The starting design was an antibody Fv against a bacterial DUF4160 domain-containing protein. All structures and binding effects described here were predicted by computation, not measured.

Target: MRKKVRGYILQFTSADHGGRHIHVYRDNHELGVFDLEQGPIRGLDEVWSTELREVIEGFIKELNERGFFRT

Starting design: VH: QVQLVQSGAEVKKPGESVKVSCKASGYTFTDDFIHWVRQAPGQGLEWMGWIDPGEGFTQYNEKFKGRVTITADKSTSTAYMELSSLRSEDTAVYYCARQDGDDYYWGQGTTVTVSS VL: DIQMTQSPSSLSASVGDRVTITCKASQNIYLSLAWYQQKPGKAPKLLISSANRLQSGVPSRFSGSGSGTDFTLTISSLQPEDFATYFCQQDASEEDTFGQGTKVEIK

Folding the sequences together gives this model.
């Protein structure tokens, strides 16, 4: 699932190495990854902000509403 | 109301390049993603890559990396896909598709025939 | 990357039949699956997104189910306009992949 929110490009992946991730892109490059267990990793932790947290939380809420986290 | 109108059919020889256009209307061109997908005769769909027209960010299928270039012109609301070093197996219908979240809107397709 | 195995490759059915098409992912893709309908000479048409979300204007006889690796498209009562090829697509990884298609033919 891919979406553009407030200038961020978000992609949920579950089939890549290391678990369930939200890839975050802006300004022609990947800023990093939000790992659903570990939080911001792979550089996302270095640019973590209130805006980015809000964007990620909103995207996680949408994934949850669509049932992505049901067992 | 959303429309993606692609350029006309092309006939090419091996080793040439092709550039297919995809003109978008009915939405804000820079808000959504444009994918390129091809379909060889009698075969399934093959994803080639996507672009964010707002910033020009692209991702490509590794199979085509080095031969495919996806671009967008914001002033004309037009996306382009250029495939170089054409081979006969590149004969296919090439589609553009707009992605908005989990919604997809497709162009009519462009037939590219590569024959010697 | 993720391989999508679709079955059957073709089936014959009559108007009014219940039709079931399956798609299997090589790894867990959660709900990151879409179903498309394609008629000869036409672009694919999105029917279902996120495994079970019916698209606007798509008849309610179409439904999607499953999560993880095993997914099903169901047509509860086949209509004359439903004879087409159906594809699944995953977008769970950075590279998208499609199933090879299922052709639904009139018996």
């Amino acid at each position: 699932m891919r979406k553009k929110v407030r200038g961020y490009i978000l992609q949920f992946t579950s089939a890549d190495h290391g678990g369930r991730h939200i890839h975050v892109y802006r300004d022609n490059h990947e800023l990093g990854v939000f790992d659903l267990e570990q939080g911001p990793i792979r550089g996302l932790d270095e640019v973590w902000s209130t805006e980015l947290r809000e964007v990620i939380e909103g995207f996680i809420k949408e994934l949850n509403e669509r049932g992505f986290f049901r067992t | 109301q959303v429309q993606l109108v692609q350029s006309g059919a092309e006939v090419k020889k091996p080793g040439e390049s092709v550039k297919v256009s995809c003109k978008a209307s009915g939405y804000t061109f820079t808000d959504d993603f444009i994918h390129w997908v091809r379909q060889a005769p009698g075969q399934g769909l093959e994803w080639m890559g996507w672009i964010d027209p707002g910033e020009g960010f692209t991702q490509y299928n590794e199979k085509f990396k080095g031969r495919v270039t996806i671009t967008a012109d914001k002033s004309t609301s037009t996306a382009y896909m250029e495939l170089s070093s054409l081979r006969s197996e590149d004969t296919a219908v090439y589609y553009c598709a707009r992605q908005d979240g989990d919604d997809y809107y497709w162009g009519q397709g462009t037939t590219v025939t590569v024959s010697s | 990357d993720i391989q999508m195995t679709q079955s059957p490759s073709s089936l014959s059915a009559s108007v009014g039949d219940r039709v079931t098409i399956t798609c299997k992912a090589s790894q867990n893709i959660y709900l990151s699956l879409a179903w498309y309908q394609q008629k000869p000479g036409k672009a694919p048409k999105l029917l279902i997104s996120s495994a079970n979300r019916l698209q606007s204007g798509v008849p309610s006889r179409f439904s999607g189910s499953g999560s993880g690796t095993d997914f099903t498209l169901t047509i509860s009562s086949l209509q004359p306009e439903d004879f087409a090829t159906y594809f699944c697509q995953q977008d769970a990884s950075e590279e998208d992949t499609f199933g090879q298609g299922t052709k639904v033919e009139i018996k």

Residues are numbered sequentially along each chain. Heavy-chain Phe33, Trp50 and Asp52 covered the target's strand residues Arg2, Lys3, Lys4 and Ile9, while heavy-chain Phe57 lay against target Tyr25, Asn28 and His29. The light chain met the target's N-terminus and its loops around Ser14 and Phe68.

## Design 1: heavy-chain 99, light-chain 30

Following heavy-chain glutamine 99 to tyrosine and light-chain tyrosine 30 to tryptophan, the complex was predicted to be about equally stable. Heavy-chain Tyr99 only grazed target Arg2, where glutamine had packed. Light-chain Trp30 stayed against target Ser14 and Arg20, trading contact with Phe68 for a hydrogen bond to the Ser14 backbone. The starting design remained the incumbent, the best so far.

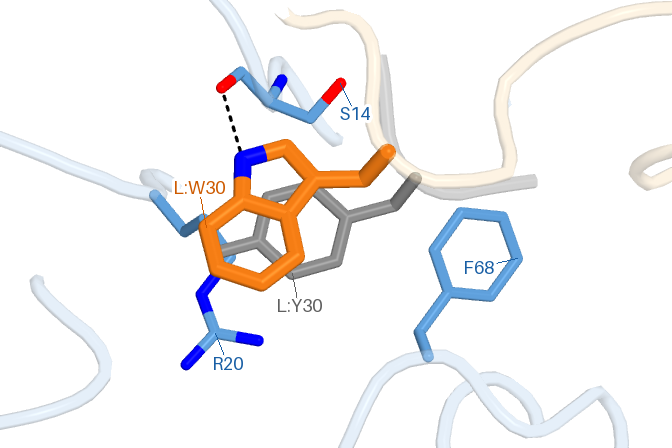
Light-chain tyrosine 30 (gray) to tryptophan (orange), with target Ser14, Arg20 and Phe68 in blue. Only one of the repeated predictions is pictured each time, with dashes for its possible hydrogen bonds; a bond that most other predictions lack is treated as absent in the text.

## Design 2: light-chain 91

The variant carrying light-chain aspartate 91 to phenylalanine showed essentially no change in computed affinity and was not kept. The side-chain hydrogen bond to target Met1 disappeared, but the bond between their backbones survived, suggesting that the carboxylate was dispensable.

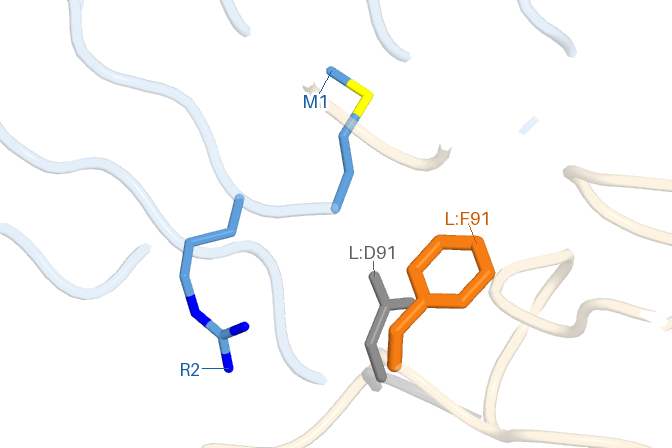
Light-chain aspartate 91 to phenylalanine, beside target Met1 and Arg2.

## Design 3: heavy-chain 31

Heavy-chain aspartate 31 to arginine yielded a binder predicted to be looser than the incumbent. Aspartate had only brushed target Lys4, and arginine could not be placed reliably, so contacts did not explain the loss. Added positive charge may have been unwelcome near this basic strand.

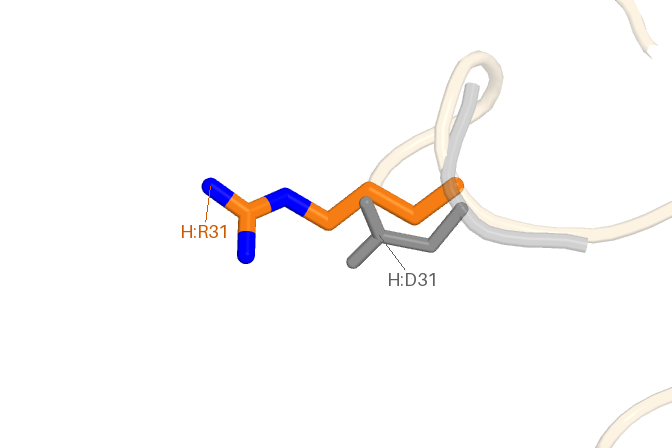
Heavy-chain aspartate 31 to arginine, overlaid on the incumbent's pose, with no target residue near enough to draw.

## Design 4: light-chain 27 and 30

With light-chain glutamine 27 to asparagine and tyrosine 30 to aspartate, predicted affinity improved over the incumbent. The shorter Asn27 largely withdrew from target Ala15. Where tyrosine had packed against target Ser14, Arg20 and Phe68, aspartate hydrogen-bonded to Ser14 and formed a salt bridge with Arg20. That charge pairing plausibly helped, although neither substitution was tested alone. Both were carried forward.

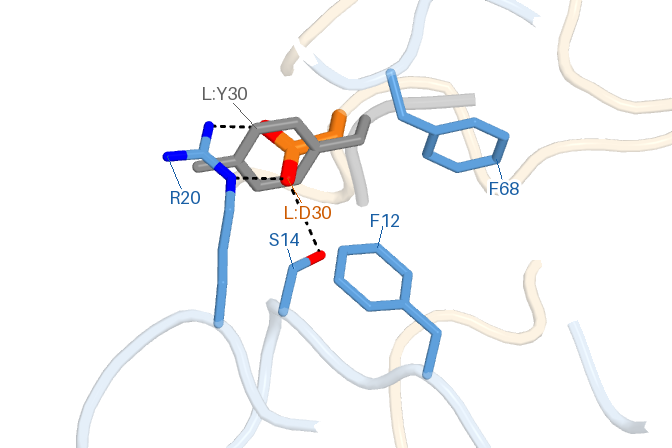
Light-chain tyrosine 30 to aspartate, with target Phe12, Ser14, Arg20 and Phe68.

## Design 5: heavy-chain 35 and 50

According to the model, heavy-chain histidine 35 to tyrosine with tryptophan 50 to aspartate likely diminished binding. Both original rings had rested against target Arg2; tyrosine now offered it a hydrogen bond and aspartate a salt bridge. Polar groups pay to shed water, and these bonds may not have made up for the lost packing.

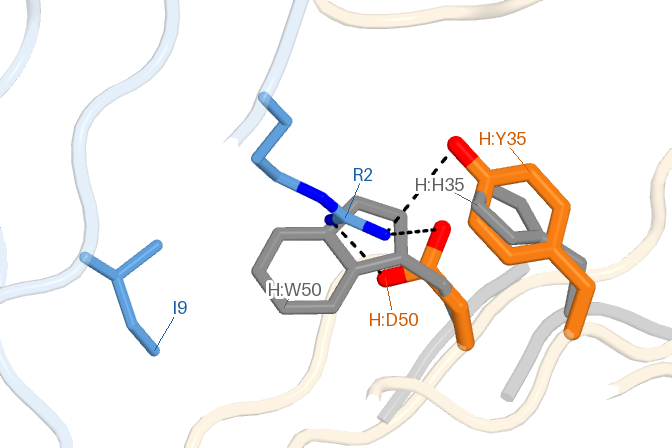
Heavy-chain tryptophan 50 to aspartate and histidine 35 to tyrosine, with target Arg2 and Ile9.

## Design 6: heavy-chain 54, light-chain 93

After heavy-chain glycine 54 to asparagine and light-chain serine 93 to threonine, the modelled complex was less stable. Heavy-chain position 54 stayed at the fringe of target Lys4. Light-chain Thr93 touched target Ala15 but lacked serine's backbone hydrogen bond to target Gln11. Either that exchange or the loss of glycine's flexibility could have been responsible.

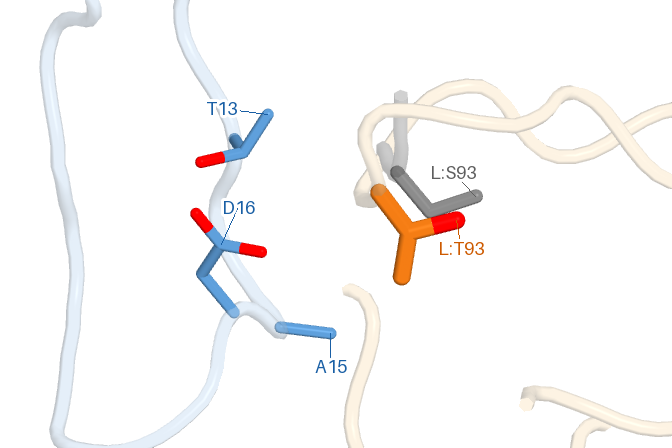
Light-chain serine 93 to threonine, near target Thr13, Ala15 and Asp16.

## Design 7: heavy-chain 54, light-chain 32

The variant combining heavy-chain glycine 54 to isoleucine and light-chain serine 32 to glutamate showed a large loss in predicted affinity. Glycine had scarcely reached target Lys4, and serine had skimmed target Phe12 and Phe68. Neither replacement had a dependable modelled position, so crowding at these small residues remained only a guess.

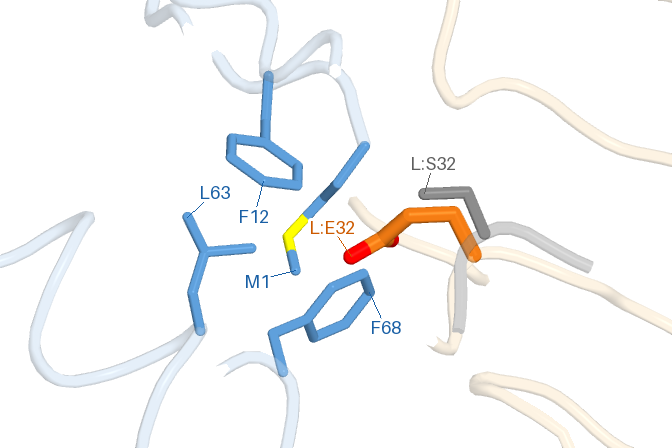
Light-chain serine 32 to glutamate, overlaid on the incumbent's pose, with target Met1, Phe12, Leu63 and Phe68.

## Design 8: heavy-chain 101

Heavy-chain glycine 101 to isoleucine, applied to the incumbent, yielded a binder predicted to be tighter. This CDR-H3 residue kept its backbone hydrogen bond with target Arg2 and added packing against target Met1, Lys3, Glu62 and Arg66. Long charged side chains have nonpolar stems, and isoleucine probably filled space among them, between strand and helix. The substitution was carried forward.

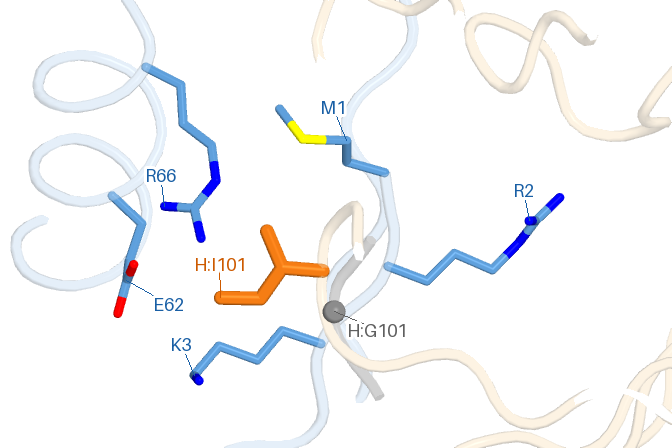
Heavy-chain glycine 101 to isoleucine, among target Met1, Arg2, Lys3, Glu62 and Arg66.

## Design 9: heavy-chain 33, light-chain 94

With heavy-chain phenylalanine 33 to tyrosine and light-chain glutamate 94 to arginine, computed affinity fell far below the incumbent's. Tyrosine hydrogen-bonded to the backbone of target Leu10 but left target Lys4. Arginine removed a like-charge pairing with target Glu30 and formed a salt bridge with target Asp16, yet hydrogen bonds to target Arg2 and Tyr25 vanished. Better charge matching apparently did not offset the pair's losses.

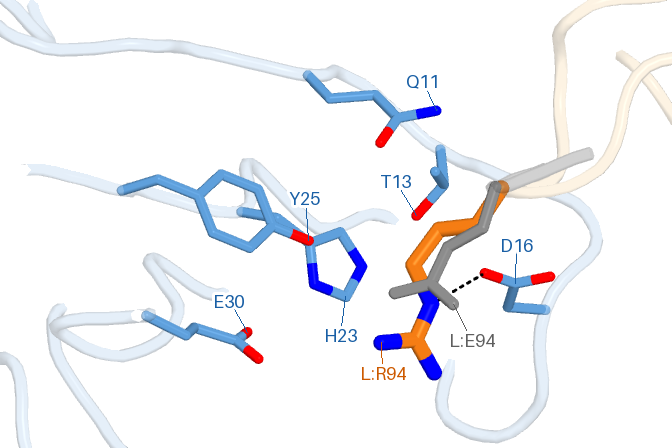
Light-chain glutamate 94 to arginine, with target residues including Asp16, His23, Tyr25 and Glu30.

## Design 10: heavy-chain 56, light-chain 31

The model indicated that heavy-chain glycine 56 to serine with light-chain leucine 31 to tyrosine likely weakened binding. Serine, like glycine, hardly met target Asn28. Leucine had covered target Gly67 and Phe68, whereas tyrosine lay against Phe68 and Arg70. Light-chain Asp30 also lost contact with target Phe68, but other contacts formed, leaving the cause unclear.

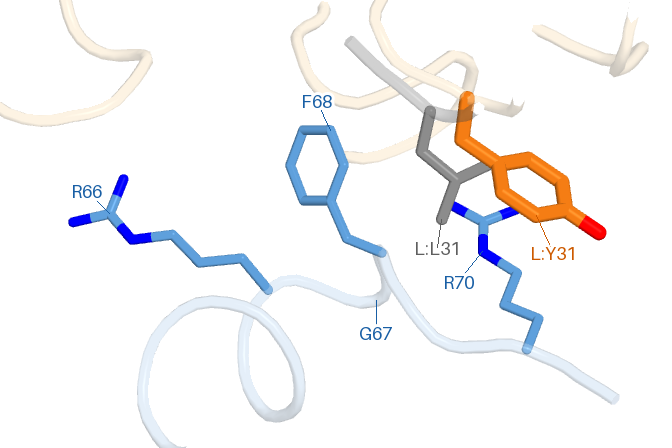
Light-chain leucine 31 to tyrosine, with target Arg66, Gly67, Phe68 and Arg70.

## Design 11: heavy-chain 57, light-chain 32

Following heavy-chain phenylalanine 57 to leucine and light-chain serine 32 to leucine, the complex was predicted to be less stable. Heavy-chain Leu57 held target Tyr25 and Asn28 but no longer reached Ile9. Light-chain Leu32 gained packing against target Met1, Phe12 and Phe68, which may have crowded the site or simply failed to compensate for the missing ring.

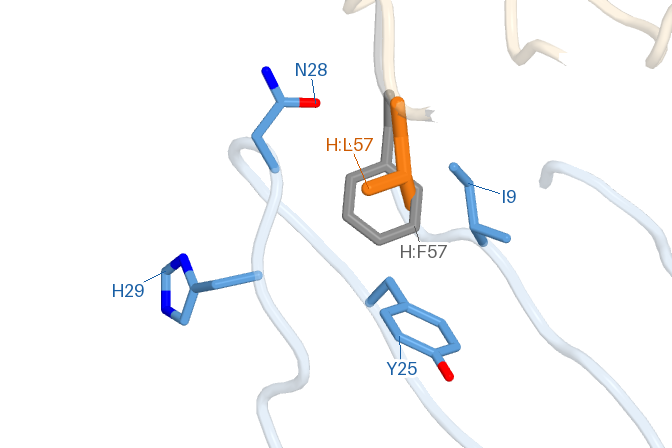
Heavy-chain phenylalanine 57 to leucine, with target Ile9, Tyr25, Asn28 and His29.

## Design 12: heavy-chain 33, light-chain 53

The variant with heavy-chain phenylalanine 33 to tyrosine and light-chain arginine 53 to glutamate showed a steep loss in computed affinity. Glutamate turned a like-charge encounter with target Arg66 into a salt bridge. Tyrosine bonded to the backbone of target Lys3 and again lost Lys4. Its presence in two large losses suggested that the hydroxyl fitted poorly, though it was never tested alone.

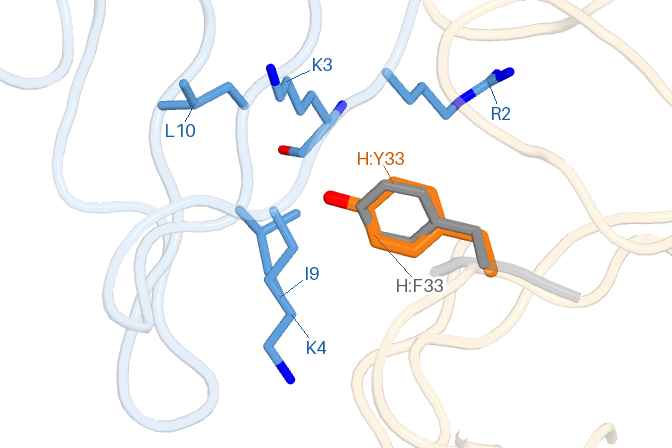
Heavy-chain phenylalanine 33 to tyrosine, with target Arg2, Lys3, Lys4, Ile9 and Leu10.

## Design 13: heavy-chain 100

Heavy-chain aspartate 100 to glutamate gave a binder expected to be looser. Aspartate had formed a salt bridge with target Lys3, whereas glutamate merely grazed target Arg2, and neighbouring heavy-chain Ile101 lost contact with target Glu62. With the charge unchanged, the extra methylene probably misplaced the carboxylate.

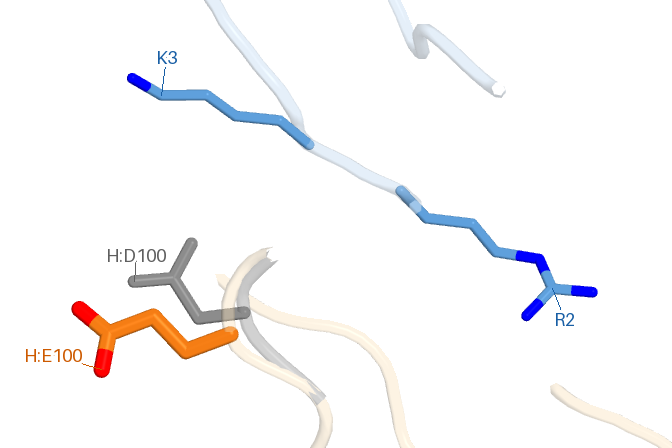
Heavy-chain aspartate 100 to glutamate, beside target Arg2 and Lys3.

## Design 14: heavy-chain 57, light-chain 91

With heavy-chain phenylalanine 57 to isoleucine and light-chain aspartate 91 to tyrosine, predicted affinity was greatly diminished versus the incumbent. Isoleucine kept target Asn28 but lost Ile9 and Tyr25. Tyrosine preserved the backbone bond with target Met1 and packed against it. Since light-chain position 91 had tolerated a ring earlier, the heavy-chain substitution seemed the likelier cause, though this was not isolated.

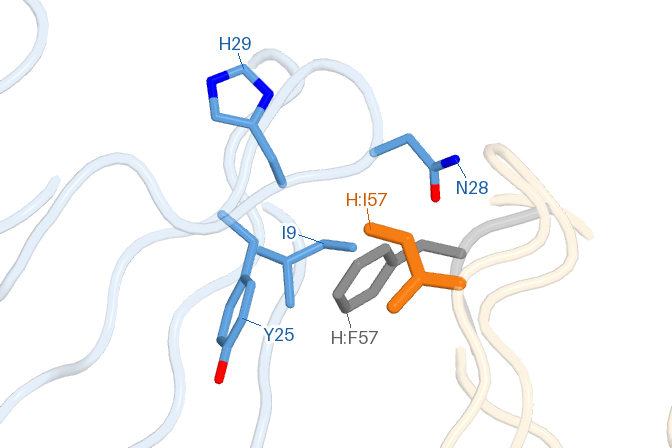
Heavy-chain phenylalanine 57 to isoleucine, with target Ile9, Tyr25, Asn28 and His29.

## Design 15: light-chain 27 and 92

By the model's account, light-chain asparagine 27 to glutamine with alanine 92 to asparagine likely enhanced binding. The incumbent's Asn27 had hydrogen-bonded to the backbone of target Ala15; the restored glutamine made no lasting contact. Light-chain Ala92 had bonded backbone to backbone with target Ser14 and Ala15. Its replacement packed against target Thr13 and Ser14 and hydrogen-bonded to both the backbone and side chain of Ser14. The amide plausibly suited this polar patch, but the gain belonged to the pair, and both were kept.

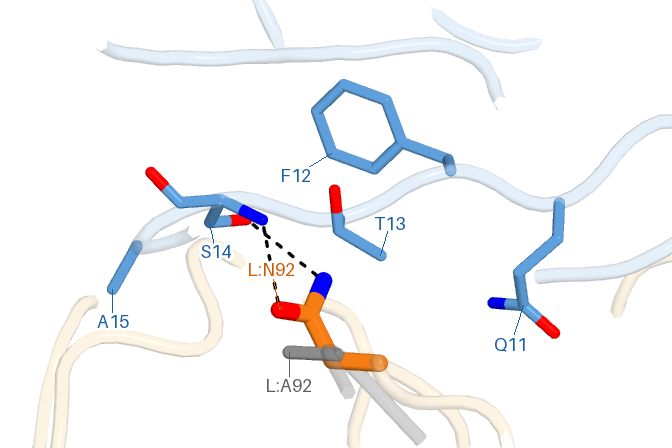
Light-chain alanine 92 to asparagine, along target Gln11 through Ala15.

## The final design

Design 15 was the best overall, predicted to bind far better than the start. Its net substitutions were heavy-chain glycine 101 to isoleucine, light-chain tyrosine 30 to aspartate and light-chain alanine 92 to asparagine.

Final design: VH: QVQLVQSGAEVKKPGESVKVSCKASGYTFTDDFIHWVRQAPGQGLEWMGWIDPGEGFTQYNEKFKGRVTITADKSTSTAYMELSSLRSEDTAVYYCARQDIDDYYWGQGTTVTVSS VL: DIQMTQSPSSLSASVGDRVTITCKASQNIDLSLAWYQQKPGKAPKLLISSANRLQSGVPSRFSGSGSGTDFTLTISSLQPEDFATYFCQQDNSEEDTFGQGTKVEIK

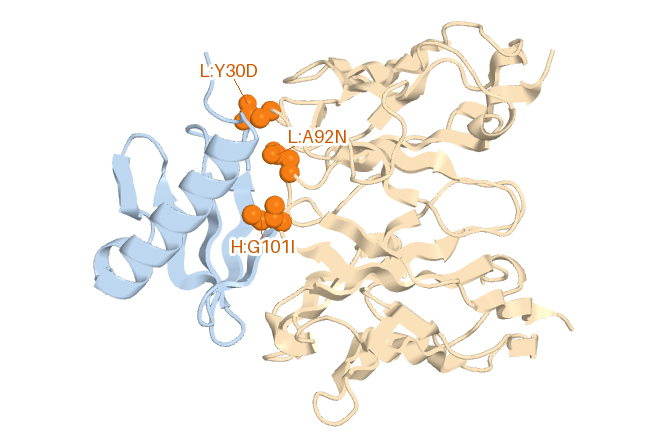
The final complex, with the target pale blue, the binder pale orange and side chains that differ from the start as orange spheres.

## What the target wanted

The predictions favored well-placed aspartates facing this basic surface: heavy-chain Asp52, Asp100 and Asp102 paired with target Lys4, Lys3 and Arg66, and light-chain Asp30 and Asp96 with target Arg20 and Arg2. They also favored aromatic packing by heavy-chain Phe33, Trp50 and Phe57 around target Ile9, and an amide at light-chain 92 beside target Ser14. The clearest evidence supported a hydrophobic side chain at heavy-chain 101, the only gain traced to a single substitution.

The predictions disfavored lengthening heavy-chain Asp100 or placing arginine at heavy-chain 31. Paired substitutions argued more tentatively against altering those three aromatics or enlarging heavy-chain Gly54 and light-chain Ser32. A new salt bridge was not enough in designs that also disturbed the aromatic packing on the target's strands.